The chemical problem at this site on the bAvd-like domain-containing protein from Rikenella was how to cover a helical surface where greasy side chains lie among charges of both signs. The starting binder was a helical minibinder of 73 residues. Every structure and outcome here came from computational prediction, and nothing was measured.

Target: MAIYDNLEVFKASYDLLLYVFQFTPNVKRDYRYTLAEKIKDNIIELCLCIYRANGAKDRVPDIRQARERLVTIKLMCRMLTDLKQISVRQFAVVCTYTESISRQLQAWQRYSEKVKAEQQAAAVPHA

Starting binder: MSDKLKEAIKKFRKYYDENKDDEDFKKRIKKALLNDPSIVNKLLKKFGVDLKDPKDIKEFYDDMVLYVFWRDV

This is the structural model for those sequences.
Amino acid sequence: MAIYDNLEVFKASYDLLLYVFQFTPNVKRDYRYTLAEKIKDNIIELCLCIYRANGAKDRVPDIRQARERLVTIKLMCRMLTDLKQISVRQFAVVCTYTESISRQLQAWQRYSEKVKAEQQAAAVPHA
Amino acid sequence: MSDKLKEAIKKFRKYYDENKDDEDFKKRIKKALLNDPSIVNKLLKKFGVDLKDPKDIKEFYDDMVLYVFWRDV
Repeated sequence: MAIYDNLEVFKASYDLLLYVFQFTPNVKRDYRYTLAEKIKDNIIELCLCIYRANGAKDRVPDIRQARERLVTIKLMCRMLTDLKQISVRQFAVVCTYTESISRQLQAWQRYSEKVKAEQQAAAVPHA
Repeated sequence: MSDKLKEAIKKFRKYYDENKDDEDFKKRIKKALLNDPSIVNKLLKKFGVDLKDPKDIKEFYDDMVLYVFWRDV
């Protein structure tokens, strides 16, 4: 069983993807098939990282990767904002999602690191 | 950029920075920037700055949002 309701962080990531899908058709062609597509790909990878972490024996690598994807997503959305392809308000909405996801991933990583350390301490070889 | 716009931006950033360690303050400001349609007018009144040009008002709003939301991940 996951340490948290698996609907929360995955749902937040999925909702971010849906939000981005709503605005990317309005992005100019020069950025649509490059920057905007990369944003969507990174959110899909974020969702996949969360899925893999939930089923993994050691969750930390996939959670860390999810957190890296989240930073990349925010940076690329800021690039679209600076290029005037999305509004500053739309960027703020993205940030609301990424802040929520970031806090949940951070808590999940801390818990997973604690569990791993406890398992390693209990399995002292040659006691 | 007009002098009044520069003044409003400077006053907001100072106001935000003075409260940056208060998580409830940051949450309230973010919520107001997204959901309170009168927030710009309230802040301009607070700072004693009279922005009338719609372009300056939009630029003030945009600067506040970027300043507040970009820095948190």

Each round made substitutions in the template, meaning the best design so far. Residues numbered 74 and above are the target's, and lower numbers are the binder's unless stated otherwise.

Round one changed phenylalanine 69 to isoleucine and tryptophan 70 to glutamine, both in helix 4. Phe69 lay against Ala92 and Cys95 with a backbone hydrogen bond to Lys74, while Trp70 covered Lys74, Leu75, Arg78 and Phe91. The predicted interface was far worse than the template's. No reliable pose emerged, plausibly because so much aromatic surface was gone.

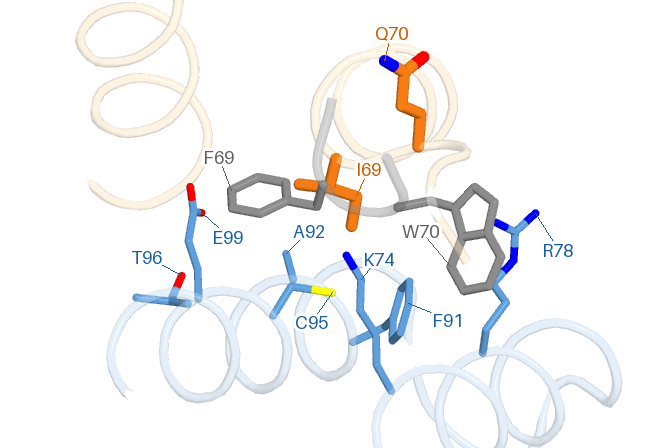
Phenylalanine 69 to isoleucine and tryptophan 70 to glutamine, old side chains gray and new orange, with target residues including Lys74, Phe91 and Ala92 in blue. Only one of the repeated predictions is pictured each time, with dashes for its possible hydrogen bonds; only those that persist from model to model count as bonds in the text.

Round two tried tyrosine 61 to glutamine in helix 4 and valine 73 to glutamate in the tail. Tyr61 grazed Arg89, and Val73 rested on Lys74. The binding outlook was likely neutral. Glu73 added a salt bridge to Lys74, perhaps offset by Gln61 making no lasting contact and Leu34 leaving Ala92.

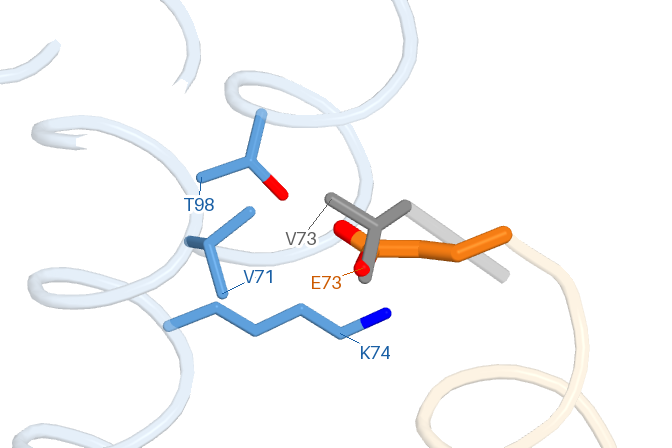
Valine 73 to glutamate, with target Val71, Lys74 and Thr98.

Round three revisited those contacts with Arg89 and Lys74, taking tyrosine 61 to tryptophan and valine 73 to aspartate. As I read it, this was a predicted gain for binding, and it became the template. Trp61 settled against Val88 and Arg89, and Asp73 formed a salt bridge with Lys74. The larger ring may have mattered more, since round two also had that bridge.

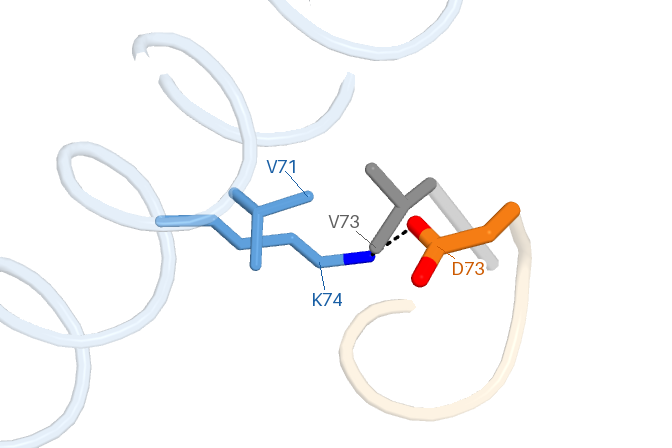
Valine 73 to aspartate, with target Val71 and Lys74.

Round four logged leucine 33 to tryptophan in helix 2 and tryptophan 61 to methionine. Leu33 brushed Arg89, while Trp61 covered Val88 and Arg89. Predicted affinity worsened sharply. Trp33 only skimmed Arg89 and Ala92, Met61 held no contact, and Leu34 left Ala92, so lost packing was the likely cause.

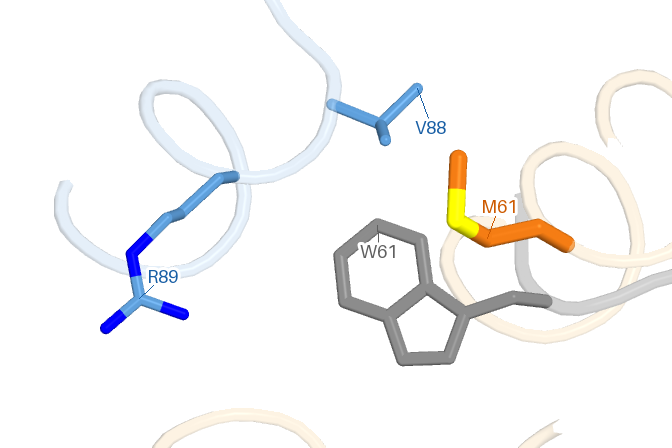
Tryptophan 61 to methionine, with target Val88 and Arg89.

Round five changed leucine 34 to asparagine and tryptophan 61 to tyrosine. Leu34, in helix 2, touched Ala92 and made a backbone hydrogen bond to Arg89, which Trp61 also contacted. The computed verdict was greatly reduced binding. Asn34 kept that bond and added one to Thr96, and Val65 reached Ala92, but Tyr61 hardly met Arg89. The additions apparently could not replace the old packing.

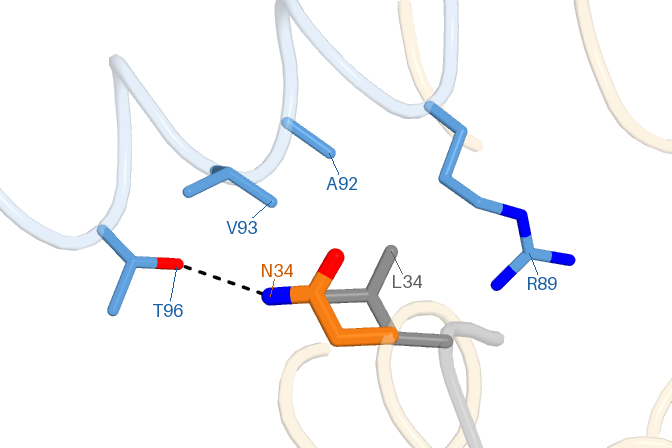
Leucine 34 to asparagine, with target Arg89, Ala92, Val93 and Thr96.

Round six took leucine 34 to serine, beside Arg89 and Ala92, and aspartate 62 to histidine, where helix 4 leaned on Val88. The modelled interface fell far below the template's. The binder could not be placed with confidence, leaving no contacts to explain why.

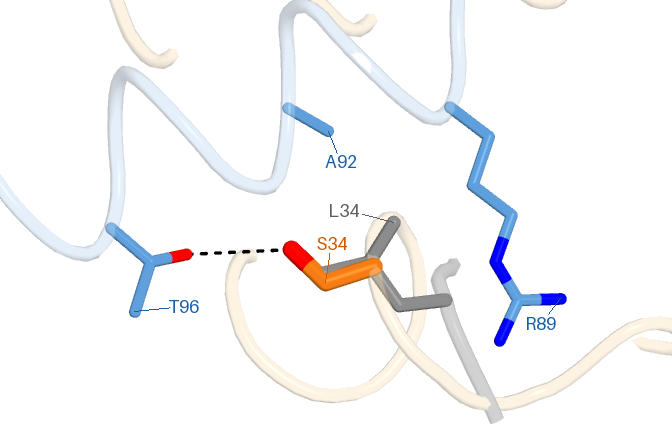
Leucine 34 to serine, with target Arg89, Ala92 and Thr96.

Round seven changed valine 65 to arginine and tryptophan 70 to threonine in helix 4. Val65 touched Val88, and Trp70 filled the patch around Leu75 and Phe91. The binding outlook was likely negative. Thr70 offered only a hydrogen bond to Arg78. Arg65 lay against Val88 and Arg89, and Trp61 lost both. Lost aromatic packing and repulsion from Arg89 probably contributed.

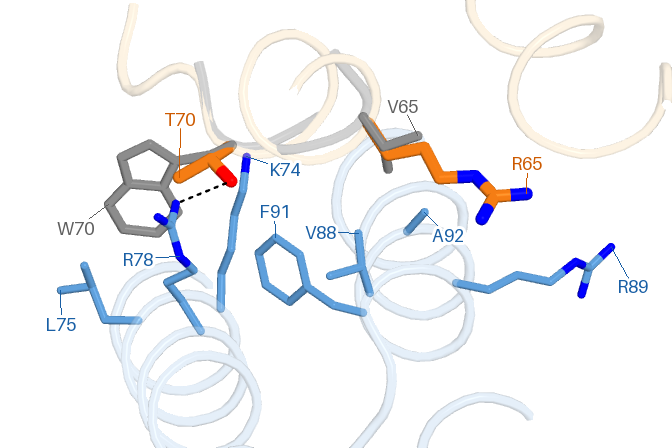
Tryptophan 70 to threonine and valine 65 to arginine, with target residues including Arg78, Val88, Arg89 and Phe91.

Round eight tried aspartate 62 to methionine, at the Val88 contact, and tryptophan 70 to glutamate, where the ring met Lys74, Leu75, Arg78 and Phe91. To my eye, this was a large predicted loss. No dependable pose resulted, suggesting that an acid could not stand in for the ring despite its positive neighbours.

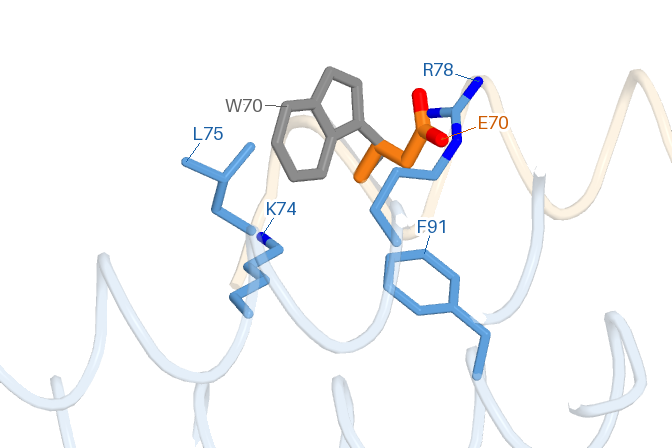
Tryptophan 70 to glutamate, overlaid on the template's pose, with target Lys74, Leu75, Arg78 and Phe91.

Round nine brought lysine 27 to glutamate in helix 2 and valine 65 to alanine. Lys27 had no stable contact, and Val65 sat against Val88. Predicted affinity improved, and both were carried forward. Glu27 formed a salt bridge with Arg103, though near the like-charged Glu99. Ala65 just brushed Val88, Phe69 gained Thr96, and Leu34 left Ala92. Either the bridge or the smaller side chain may have helped.

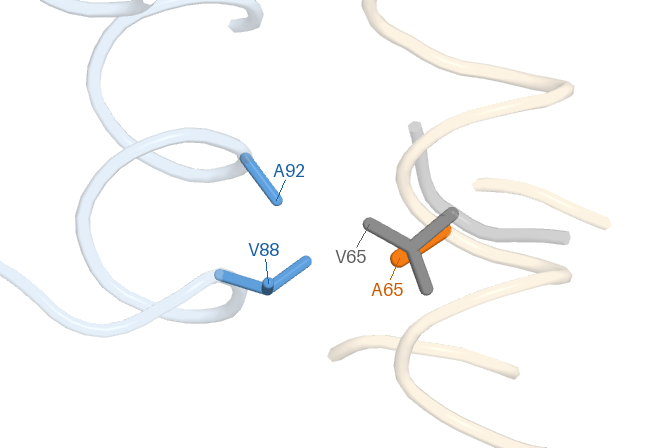
Valine 65 to alanine, with target Val88 and Ala92.

Round ten changed aspartate 21 to alanine in a loop and asparagine 41 to aspartate in helix 3. Neither original engaged the target. The computed verdict was essentially unchanged binding, so the template stayed. The replacements also made no steady contact, which probably explained it.

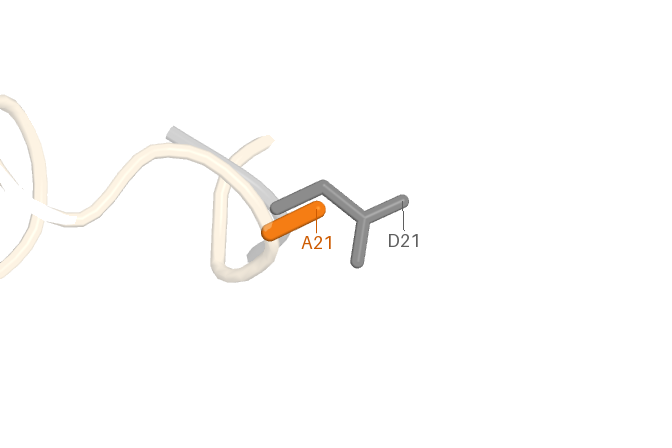
Aspartate 21 to alanine, with no target residue near enough to draw.

Round eleven took lysine 20 to alanine in a loop and aspartate 72 to serine in the tail. Lys20 had no target partner, while Asp72 made a backbone hydrogen bond to Lys74 and sat near Glu99. The predicted interface was better than the template's, and this design took over. Ser72 kept the backbone bond and both touched and hydrogen-bonded Glu99. Ala20 remained unengaged, and Phe69 lost Thr96. Trading repulsion for a hydrogen bond was the likely benefit.

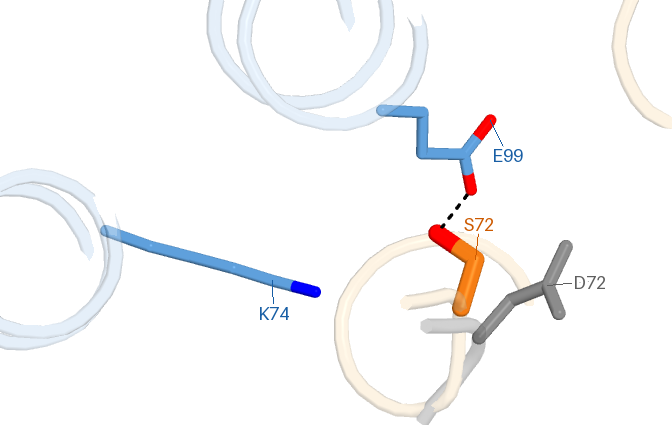
Aspartate 72 to serine, with target Lys74 and Glu99.

Round twelve changed lysine 30 to arginine in helix 2 and leucine 66 to tyrosine in helix 4. Lys30 formed a salt bridge with Glu99, and Leu66 nestled among Arg78, Val88 and Phe91. The predicted binding outlook was strongly negative. Arg30 kept the bridge but approached Arg103. Tyr66 touched Arg78, Thr81 and Phe91 and hydrogen-bonded to Arg78 and Asp82, yet lost Val88. Repulsion or a poorer fit could have been responsible.

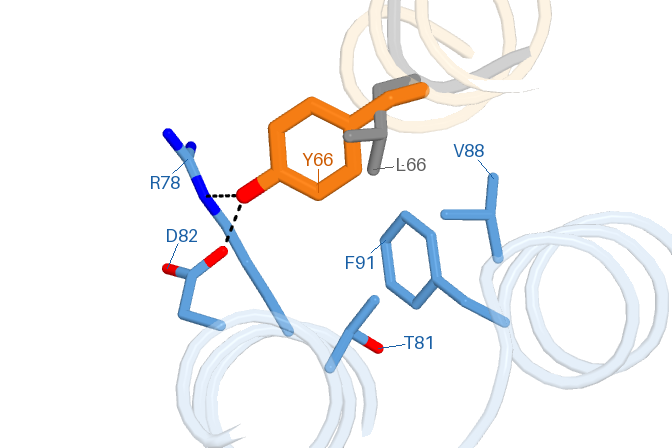
Leucine 66 to tyrosine, with target Arg78, Thr81, Asp82, Val88 and Phe91.

Round thirteen tried aspartate 63 to serine in helix 4 and serine 72 to aspartate. Asp63 had no regular partner, whereas Ser72 bonded to Lys74 and Glu99. I read the prediction as a loss for binding. Ser63 found no contact, Asp72 lost both bonds, and Trp70 dropped its backbone bond to Lys74. This mirrored round eleven, again suggesting repulsion from Glu99.

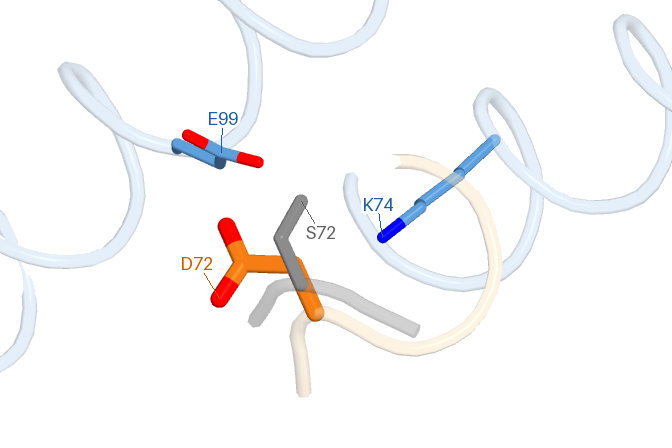
Serine 72 to aspartate, with target Lys74 and Glu99.

Round fourteen logged aspartate 3 to proline in helix 1 and glutamate 59 to aspartate in helix 4, both outside the interface. Predicted affinity was roughly maintained, and the template stood. Neither newcomer engaged the target, which was presumably why.

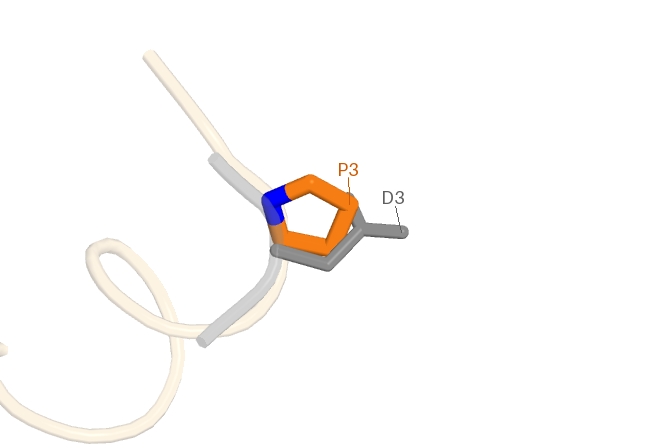
Aspartate 3 to proline, with no target residue within drawing range.

Round fifteen changed leucine 34 to serine and phenylalanine 69 to glutamine. The originals made backbone hydrogen bonds to Arg89 and Lys74 respectively, and Phe69 covered Ala92 and Cys95. The computed verdict was much reduced binding. There was no trustworthy pose, possibly because polar groups had replaced two hydrophobic supports.

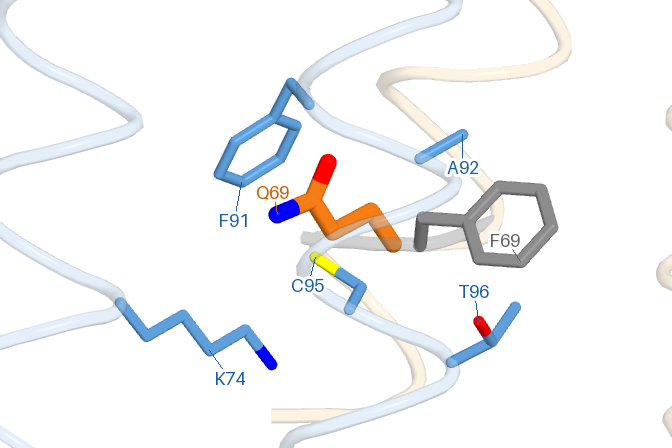
Phenylalanine 69 to glutamine, overlaid on the template's pose, with target residues including Phe91, Ala92 and Cys95.

Round sixteen took methionine 1 to proline and tryptophan 61 to tyrosine. Met1, at the chain's tip, had no steady contact, and Trp61 spanned Val88 and Arg89. The predicted interface was far worse than the template's. Pro1 stayed unengaged and Tyr61 merely grazed Arg89, pointing to the smaller ring as the likely cause.

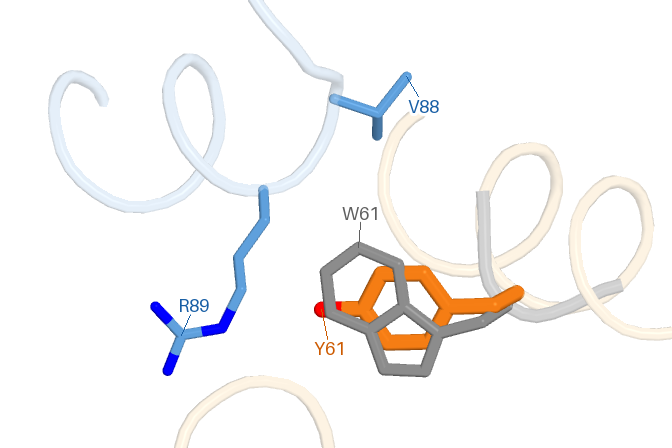
Tryptophan 61 to tyrosine, with target Val88 and Arg89.

The best design came from round eleven and carried Ala20, Glu27, Trp61, Ala65, Ser72 and Asp73. It was predicted to bind far better than the start, with a confidently modelled interface.

Final binder: MSDKLKEAIKKFRKYYDENADDEDFKERIKKALLNDPSIVNKLLKKFGVDLKDPKDIKEFWDDMALYVFWRSD

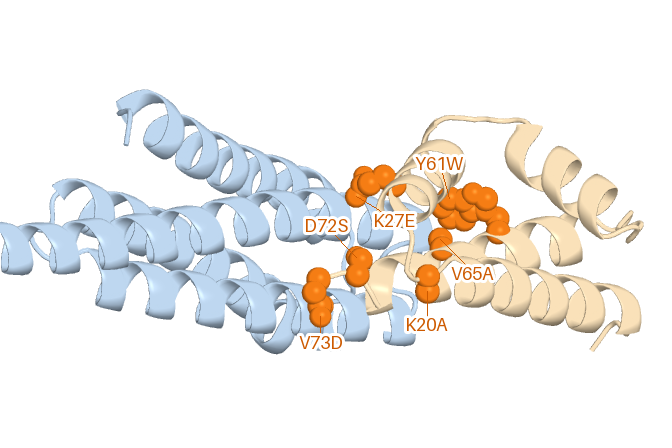
The whole final complex, target pale blue and binder pale orange, with side chains that differ from the start as orange spheres.

Overall, the predictions favored a hydrophobic face on helix 4: Trp61 over Val88 and Arg89, Leu66 among Arg78, Val88 and Phe91, Phe69 on Ala92 and Cys95, and Trp70 across Lys74, Leu75, Arg78 and Phe91. Asp62 on Val88 and the backbone bond from Leu34 to Arg89 flanked it, with a small residue at 65. At the rim, they favored Lys30 and a neutral hydrogen-bonding residue at 72 for Glu99, plus an acid at 73 for Lys74. Glu27 was less certain, since its bridge to Arg103 was absent from the final model.

Substitutions came in pairs, so individual contributions remained inferences. Still, the predictions argued against shrinking the aromatics at 61, 69 and 70, making position 34 polar, or placing like charges together at 65 and 72. New hydrogen bonds did not rescue designs that gave up the central packing.